# Designing a minibinder against a Dabb family protein

The target is a Dabb family protein from Betaproteobacteria.

Target sequence: MAIKHIVLVKFNGEASEGKIAELSKAFAELQFKIKGITAFEAGVNESPEGLNRGLTHAFVMSFVDGAARDAYLPHEQHQAFVSNLKPYLDDVLVVDYSL

Starting binder: GYSREKLEEAREVLEDSIEELEELIEEAEDDEERAALEDAYDDAVHFLALFLNVVDNDDLIDMMIEGFKEYMEDNDLPEYSRRALERFIEILER

The predicted pose of the binder on its target:
């Protein structure tokens, strides 16, 4: 079954606009470098309801199946990305679900 | 930018690879050969799907090309997959 992997983040004060763009691009690039990723999309929260809990950016990555998602998590390119991202985060929320 | 004709030619490389692999899988004589061909088939279907997601955005196509080059560098691909992806990229960069 296909997987949606949804990552919502709040960037901290160390994250310039340029750094956020760089990190967003690096996240998107993973889909072409790690097997089993079938789609990627991202955006800035524009919901007016005030229910985002301070999380400002959403990243949605699709996987062909759960095995692909499981292989992605420890993948060295994903881990390198996480190491680059973490210093710039105040908060993160992750939700995965099957289709 | 990428002309429609160039994008269509690149797409055809991946589609032709899929069709050829379907025939080779049907004709495979042993399980090891068939499994290798099925891996290459899965690769081609996957590369095509990713390409179709970005085909309307030149910046995303540029990102895809660089990502696929890194993917080929960092991974042991079936030889068929490597050749198909190299031809695909060659057309786009022409």
């Amino acid at each position: 079954m296909a997987i949606k992997h949804i990552v919502l983040v709040k960037f901290n004060g160390e994250a310039s606009e340029g750094k956020i763009a760089e990190l967003s691009k690096a996240f998107a690039e993973l889909q072409f470098k790690i097997k089993g990723i079938t789609a990627f999309e991202a955006g800035v929260n524009e919901s007016p309801e005030g229910l985002n809990r301070g999380l400002t950016h959403a990243f949605v990555m699709s996987f062909v199946d759960g095995a692909a998602r499981d292989a992605y998590l420890p993948h060295e390119q994903h881990q390198a990305f996480v190491s680059n991202l973490k210093p710039y985060l105040d908060d993160v929320l992750v939700v995965d679900y099957s289709l | 930018g990428y002309s429609r004709e160039k994008l269509e030619e690149a797409r055809e490389v991946l589609e032709d690879s899929i069709e050829e692999l379907e025939e080779l899988i049907e004709e495979a004589e042993d399980d090891e050969e068939r499994a290798a061909l099925e891996d290459a088939y899965d690769d081609a279907v996957h590369f095509l799907a990713l390409f179709l997601n970005v085909v309307d955005n030149d910046d995303l196509i540029d990102m895809m090309i660089e990502g696929f080059k890194e993917y080929m560098e960092d991974n042991d691909l079936p030889e068929y997959s490597r050749r198909a992806l190299e031809r695909f990229i060659e057309i786009l960069e022409r």

Every structure and every effect on binding described here is computed rather than measured.

1. In silico, D31S, L60S and F68W together should lower affinity for the target. On binder helix 3, W68 lies against target F32 as the phenylalanine did, but S60 gives up the leucine's light touch on that ring. Position 31, on helix 2, makes no lasting contact either way. Binder H46 also stops packing against target I37, so thinner packing may explain the loss. The starting design remains the baseline.

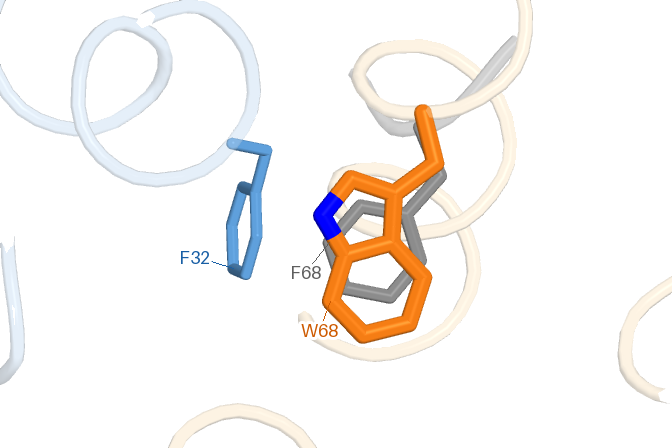
F68W beside target F32, with the old side chain in gray, the new one in orange and target residues in blue. In every panel, a dashed line is a polar contact in that particular model; only those that persist from model to model count as bonds in the text.

2. Given A36R, H46W and L50N, all on helix 2, the candidate is expected to bind better than the baseline. H46 sat against target G36, I37 and T38; the broader tryptophan covers F32, I34, K35 and G36 and keeps the hydrogen bond to the I37 backbone. N50 trades leucine's packing on target T38 for a hydrogen bond to that same backbone, while staying against F32. Position 36 remains out of contact. Elsewhere, binder D39 gains a salt bridge to target K35, and binder A49 and V54 settle against target T38 and F32, respectively. Wider coverage and backbone bonding plausibly both help. This becomes the baseline.

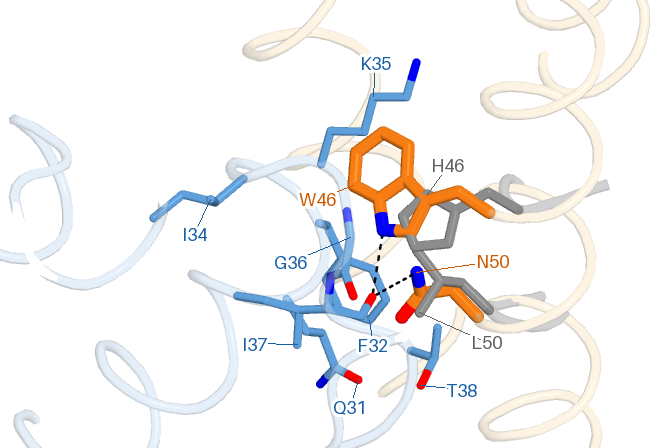
H46W and L50N among target Q31, F32 and residues I34 to T38.

3. D42E, D43E and V54F are predicted to leave the binder far less able to bind, with no reliable complex to inspect. In the baseline, binder D42 grazes target K35, D43 forms a salt bridge with it, and V54 rests on target F32. Both acids keep their charge, so crowding by the new ring is a reasonable but untested suspicion.

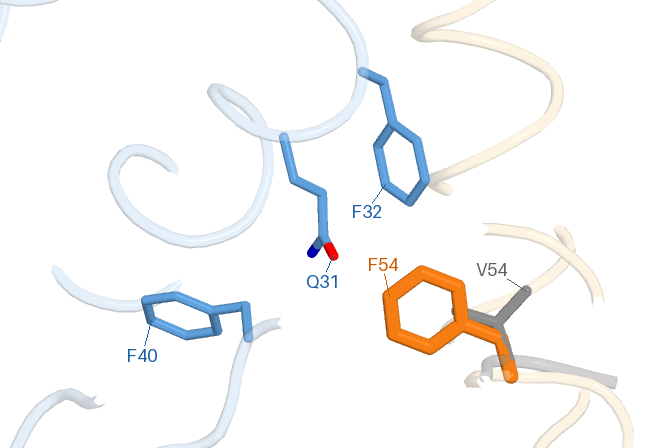
V54F near target Q31, F32 and F40.

4. The computed consequence of D42L with E70D is weaker binding. L42 adds packing against target K35 and V64. On helix 3, however, E70 lay along target K33, paired with its charge and hydrogen-bonded to target Q77, whereas the shorter aspartate holds neither partner here. That loss probably outweighs the new packing, and the baseline stands.

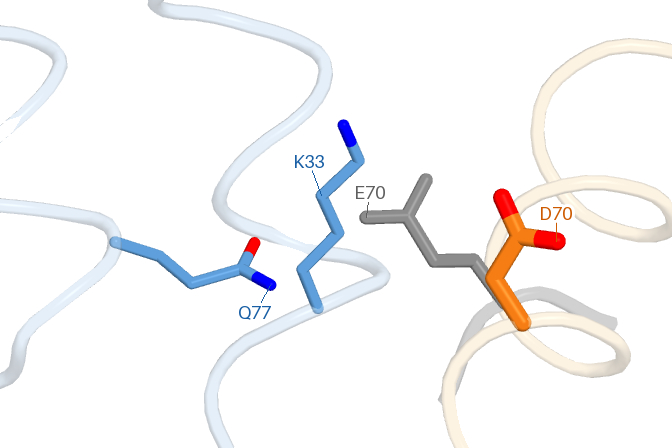
E70D with target K33 and Q77.

5. In silico, D39S, N50Q and E70Q should leave affinity about where it is. S39 loses the salt bridge and backbone hydrogen bond to target K35. Q50 stays against target F32 but moves its backbone hydrogen bond from I37 to Q31. Q70 still lies along target K33, without the salt bridge or the bond to Q77. The contacts do not explain why this costs so little, but evidently neither acid is indispensable. The baseline is kept.

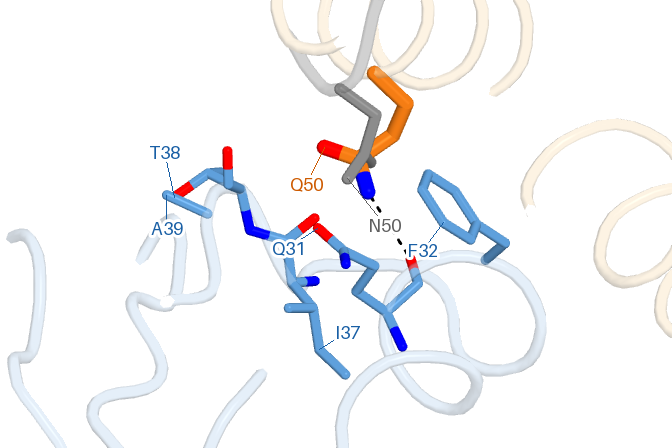
N50Q near target Q31, F32, I37, T38 and A39.

6. With D43A, L60Y and M64F, the candidate is expected to fall far short of the baseline, and it yields no trustworthy bound structure. Alanine cannot make D43's salt bridge to target K35. Meanwhile, two rigid rings replace flexible helix 3 side chains that grazed (L60) or packed against (M64) target F32. Lost charge, crowding or both could be responsible.

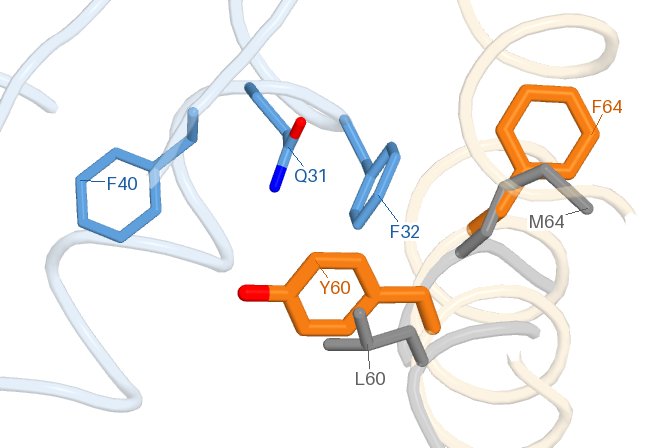
L60Y and M64F near target Q31, F32 and F40.

7. D39T, N53L and E70M are predicted to make a much poorer binder. T39 only brushes target K35, and M70 keeps just the packing on target K33. L53 rests on target A39, but its hydrocarbon side chain cannot replace the asparagine's hydrogen bond to the T38 backbone. Candidate 5 tolerates similar losses at 39 and 70, which casts suspicion on N53L without isolating it.

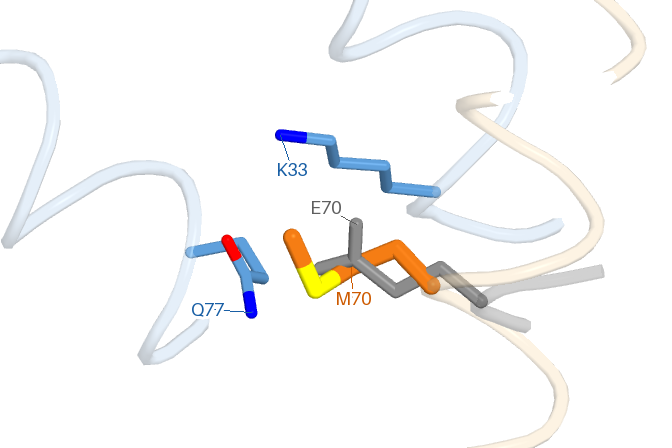
E70M with target K33 and Q77.

8. For D39F with M63F, the modelled effect on binding is a large loss. Binder M63 stretches across K25, A28, E29 and F32 on a target helix, whereas phenylalanine reaches only K25. A flexible chain probably follows this surface better than a flat ring. F39 also gives up the aspartate's bonds to target K35, and binder V54 comes away from F32.

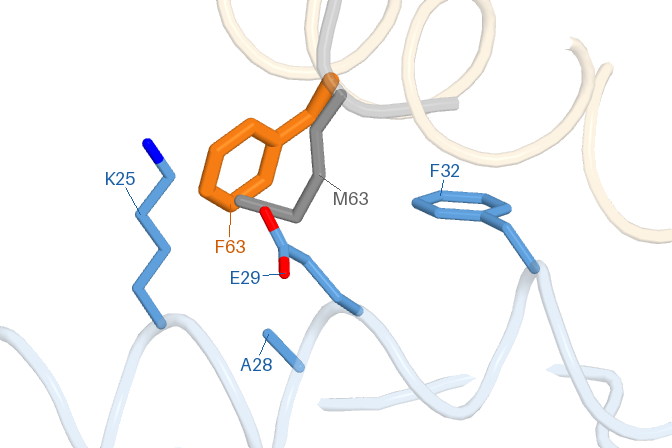
M63F against target K25, A28, E29 and F32.

9. In silico, D42E and D74K should make little difference to affinity. The longer E42 turns a glancing contact with target K35 into a salt bridge, while position 74 only skims target Q77 with either charge. Binder D39 and D43 already pair with that lysine, so another acid may add little. The result also suggests that D42E is not the main problem in candidate 3. The baseline is unchanged.

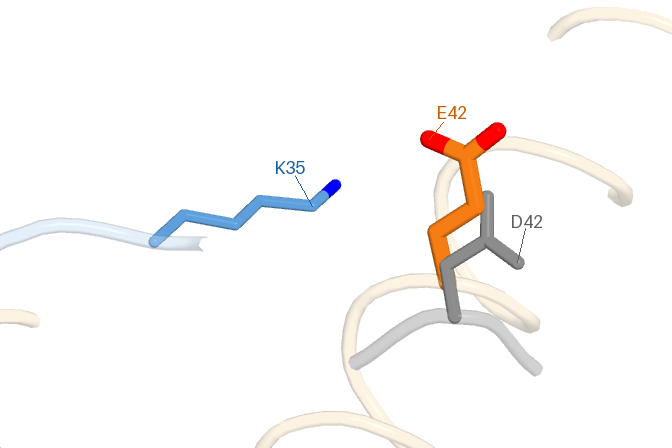
D42E beside target K35.

10. Given L60A, E70R and D74N, predicted binding drops far below the baseline. R70 puts a positive charge next to target K33, where the glutamate made a salt bridge. A60 grazes target F32 as leucine did, and N74 loses a faint contact with target Q77. Repulsion is the likeliest cause, since neutral glutamine at 70 is tolerated in candidate 5.

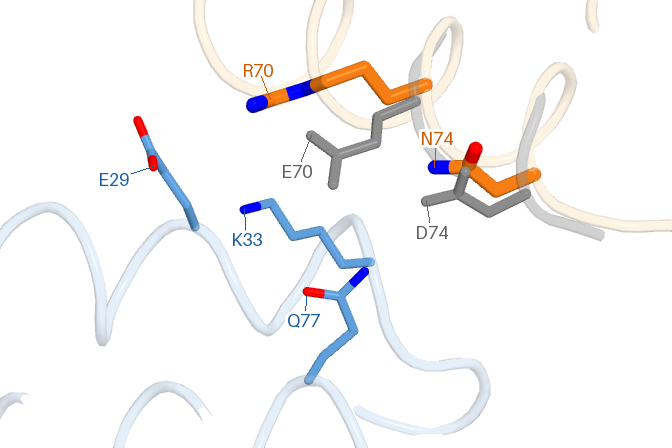
E70R and D74N near target E29, K33 and Q77.

11. D43Y, M64Q and G67Q are expected to leave the binder much less able to engage the target, and no dependable complex emerges. The replacements remove an acid paired with target K35, put a polar amide where methionine packed on target F32, and add a side chain where glycine lay close to F32 and K33. Any of these could contribute.

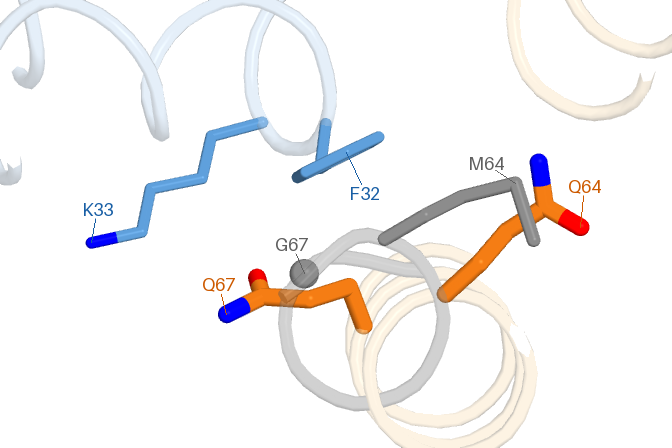
G67Q and M64Q near target F32 and K33.

12. The computed result of D43S with L60F is a loss in binding. Serine still hydrogen-bonds to target K35 but lacks the aspartate's charge. F60 makes no more of target F32 than leucine did, despite its size. The missing salt bridge is the most visible explanation, and the baseline stays.

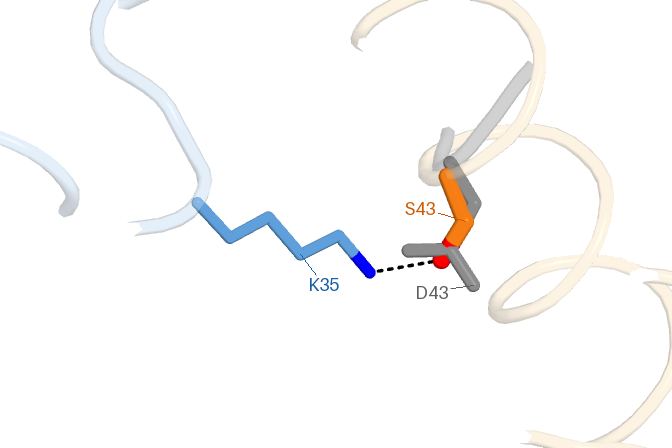
D43S beside target K35.

13. In silico, D42W, A49S and M64V should sharply lower affinity, and the binder finds no convincing placement. A bulky ring replaces an acid at the edge of target K35, a hydroxyl enters the alanine's contact with target T38, and a short, branched valine replaces the methionine on target F32. Without a structure, their effects cannot be separated.

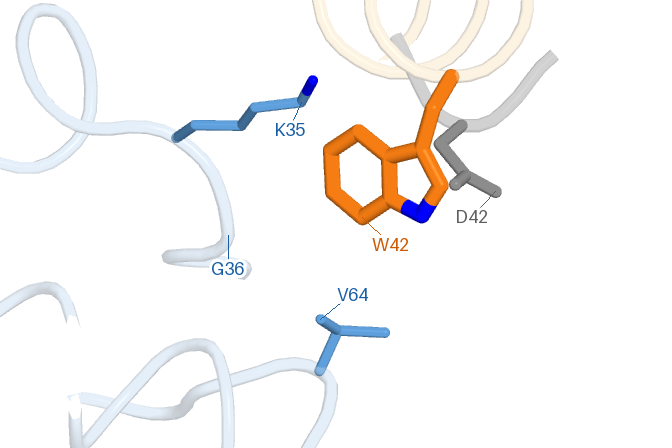
D42W near target K35, G36 and V64.

14. With N50R, N53R and E70D, the candidate is expected to bind far more weakly than the baseline. R50 packs on target F32 and T38 and bonds to the backbone of T38 instead of I37, while R53 loses the asparagine's bond to T38. Binder W46 also loses its bond to target I37, and binder D39 its salt bridge to target K35. This time D70 does pair with target K33, though not with Q77, so the long arginines unsettling helix 2 seem the likelier cause.

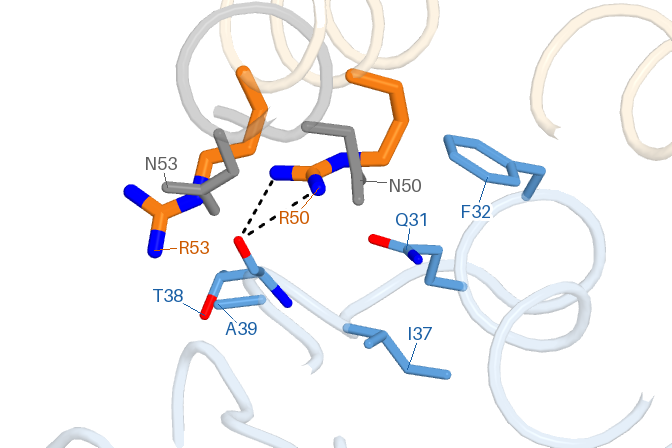
N50R and N53R near target Q31, F32, I37, T38 and A39.

15. D43Y and G67D are predicted to leave a weaker binder. Y43 packs against target K35 in place of the salt bridge. D67 adds packing on target E29, F32 and K33, but brings its negative charge close to E29, and binder E70 loses its hold on K33. Poorer charge matching probably outweighs the added contact. Since a complex still forms in the model, D43Y alone seems unlikely to explain candidate 11.

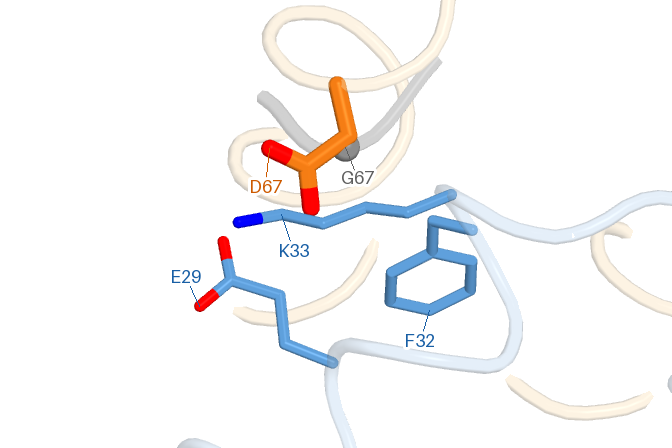
G67D against target E29, F32 and K33.

16. The modelled consequence of E66S with F68W, both on helix 3, is a gain in binding. Position 66 has no lasting target contact before or after, W68 packs on target F32 as phenylalanine did, and binder Y71 loses its packing on target K35. These contacts do not account for the gain. F68W also appears in candidate 1, which fares worse, so it cannot take the credit alone. Both replacements enter the baseline.

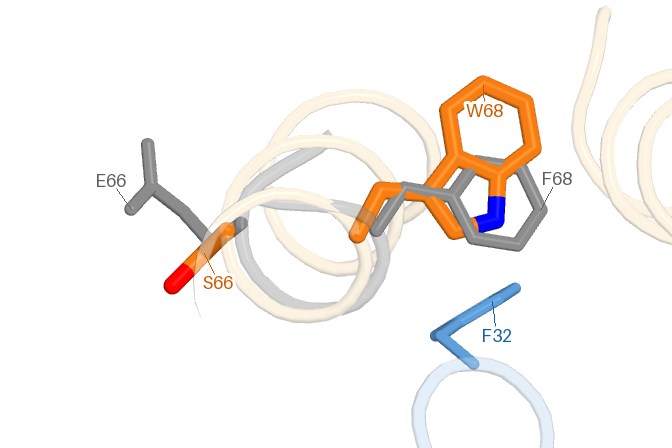
F68W and E66S, shown with target F32.

17. In silico, W46I, M64F and E70W should greatly lower affinity. Isoleucine touches only target G36 and V64, giving up the tryptophan's cover of F32, I34 and K35 and its bonds to the Q31 and I37 backbone. F64 stays on target F32, and W70 packs against target K33 and Q77 without the glutamate's polar bonds. Binder D39 also releases target K35. Stripping out so much polar anchoring probably outweighs the packing gained elsewhere.

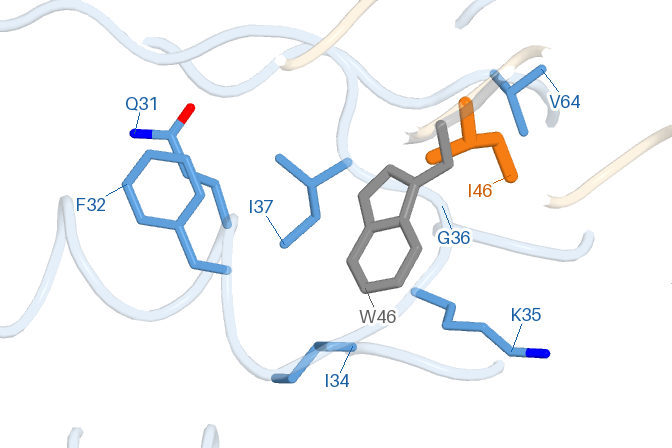
W46I among target Q31, F32, I34 to I37 and V64.

The best design is candidate 16, which carries A36R, H46W, L50N, E66S and F68W. It is predicted to bind better than the starting design, through a confidently modelled interface.

Final binder: GYSREKLEEAREVLEDSIEELEELIEEAEDDEERARLEDAYDDAVWFLANFLNVVDNDDLIDMMISGWKEYMEDNDLPEYSRRALERFIEILER

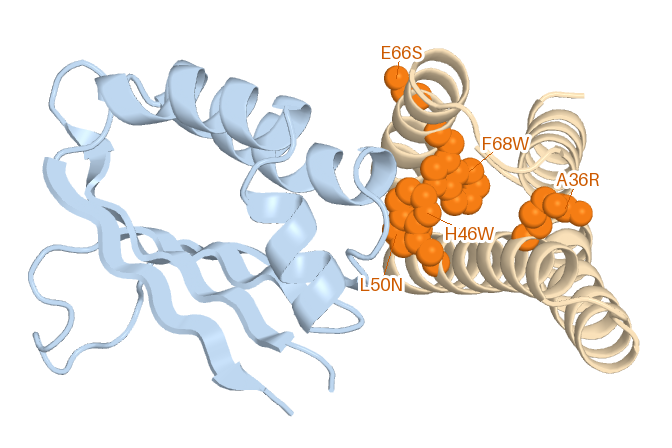
The final complex, with the target in pale blue, the binder in pale orange and side chains that differ from the start as orange spheres.

The predictions favor a binder that surrounds target F32 with well-fitted, largely hydrophobic side chains: W46 and V54 from helix 2, and M63, M64 and W68 from helix 3. Both methionines look worth keeping, as every candidate replacing either fares much worse, though always alongside other changes. Next to this patch, the target's exposed backbone at Q31, I37 and T38 suits hydrogen-bonding partners: tryptophan at 46, asparagine or glutamine at 50, and asparagine at 53.

The target's lysines favor acids, with binder D39 and D43 facing K35 and E70 facing K33. Of these, D43 has the strongest case, since predicted binding falls in every candidate that changes it, while 39 and 70 can tolerate serine and glutamine. The predictions argue against a positive charge at 70, arginines at 50 and 53, enlarging G67 beside target E29 and F32, and assuming that a bigger ring near F32 will pack better.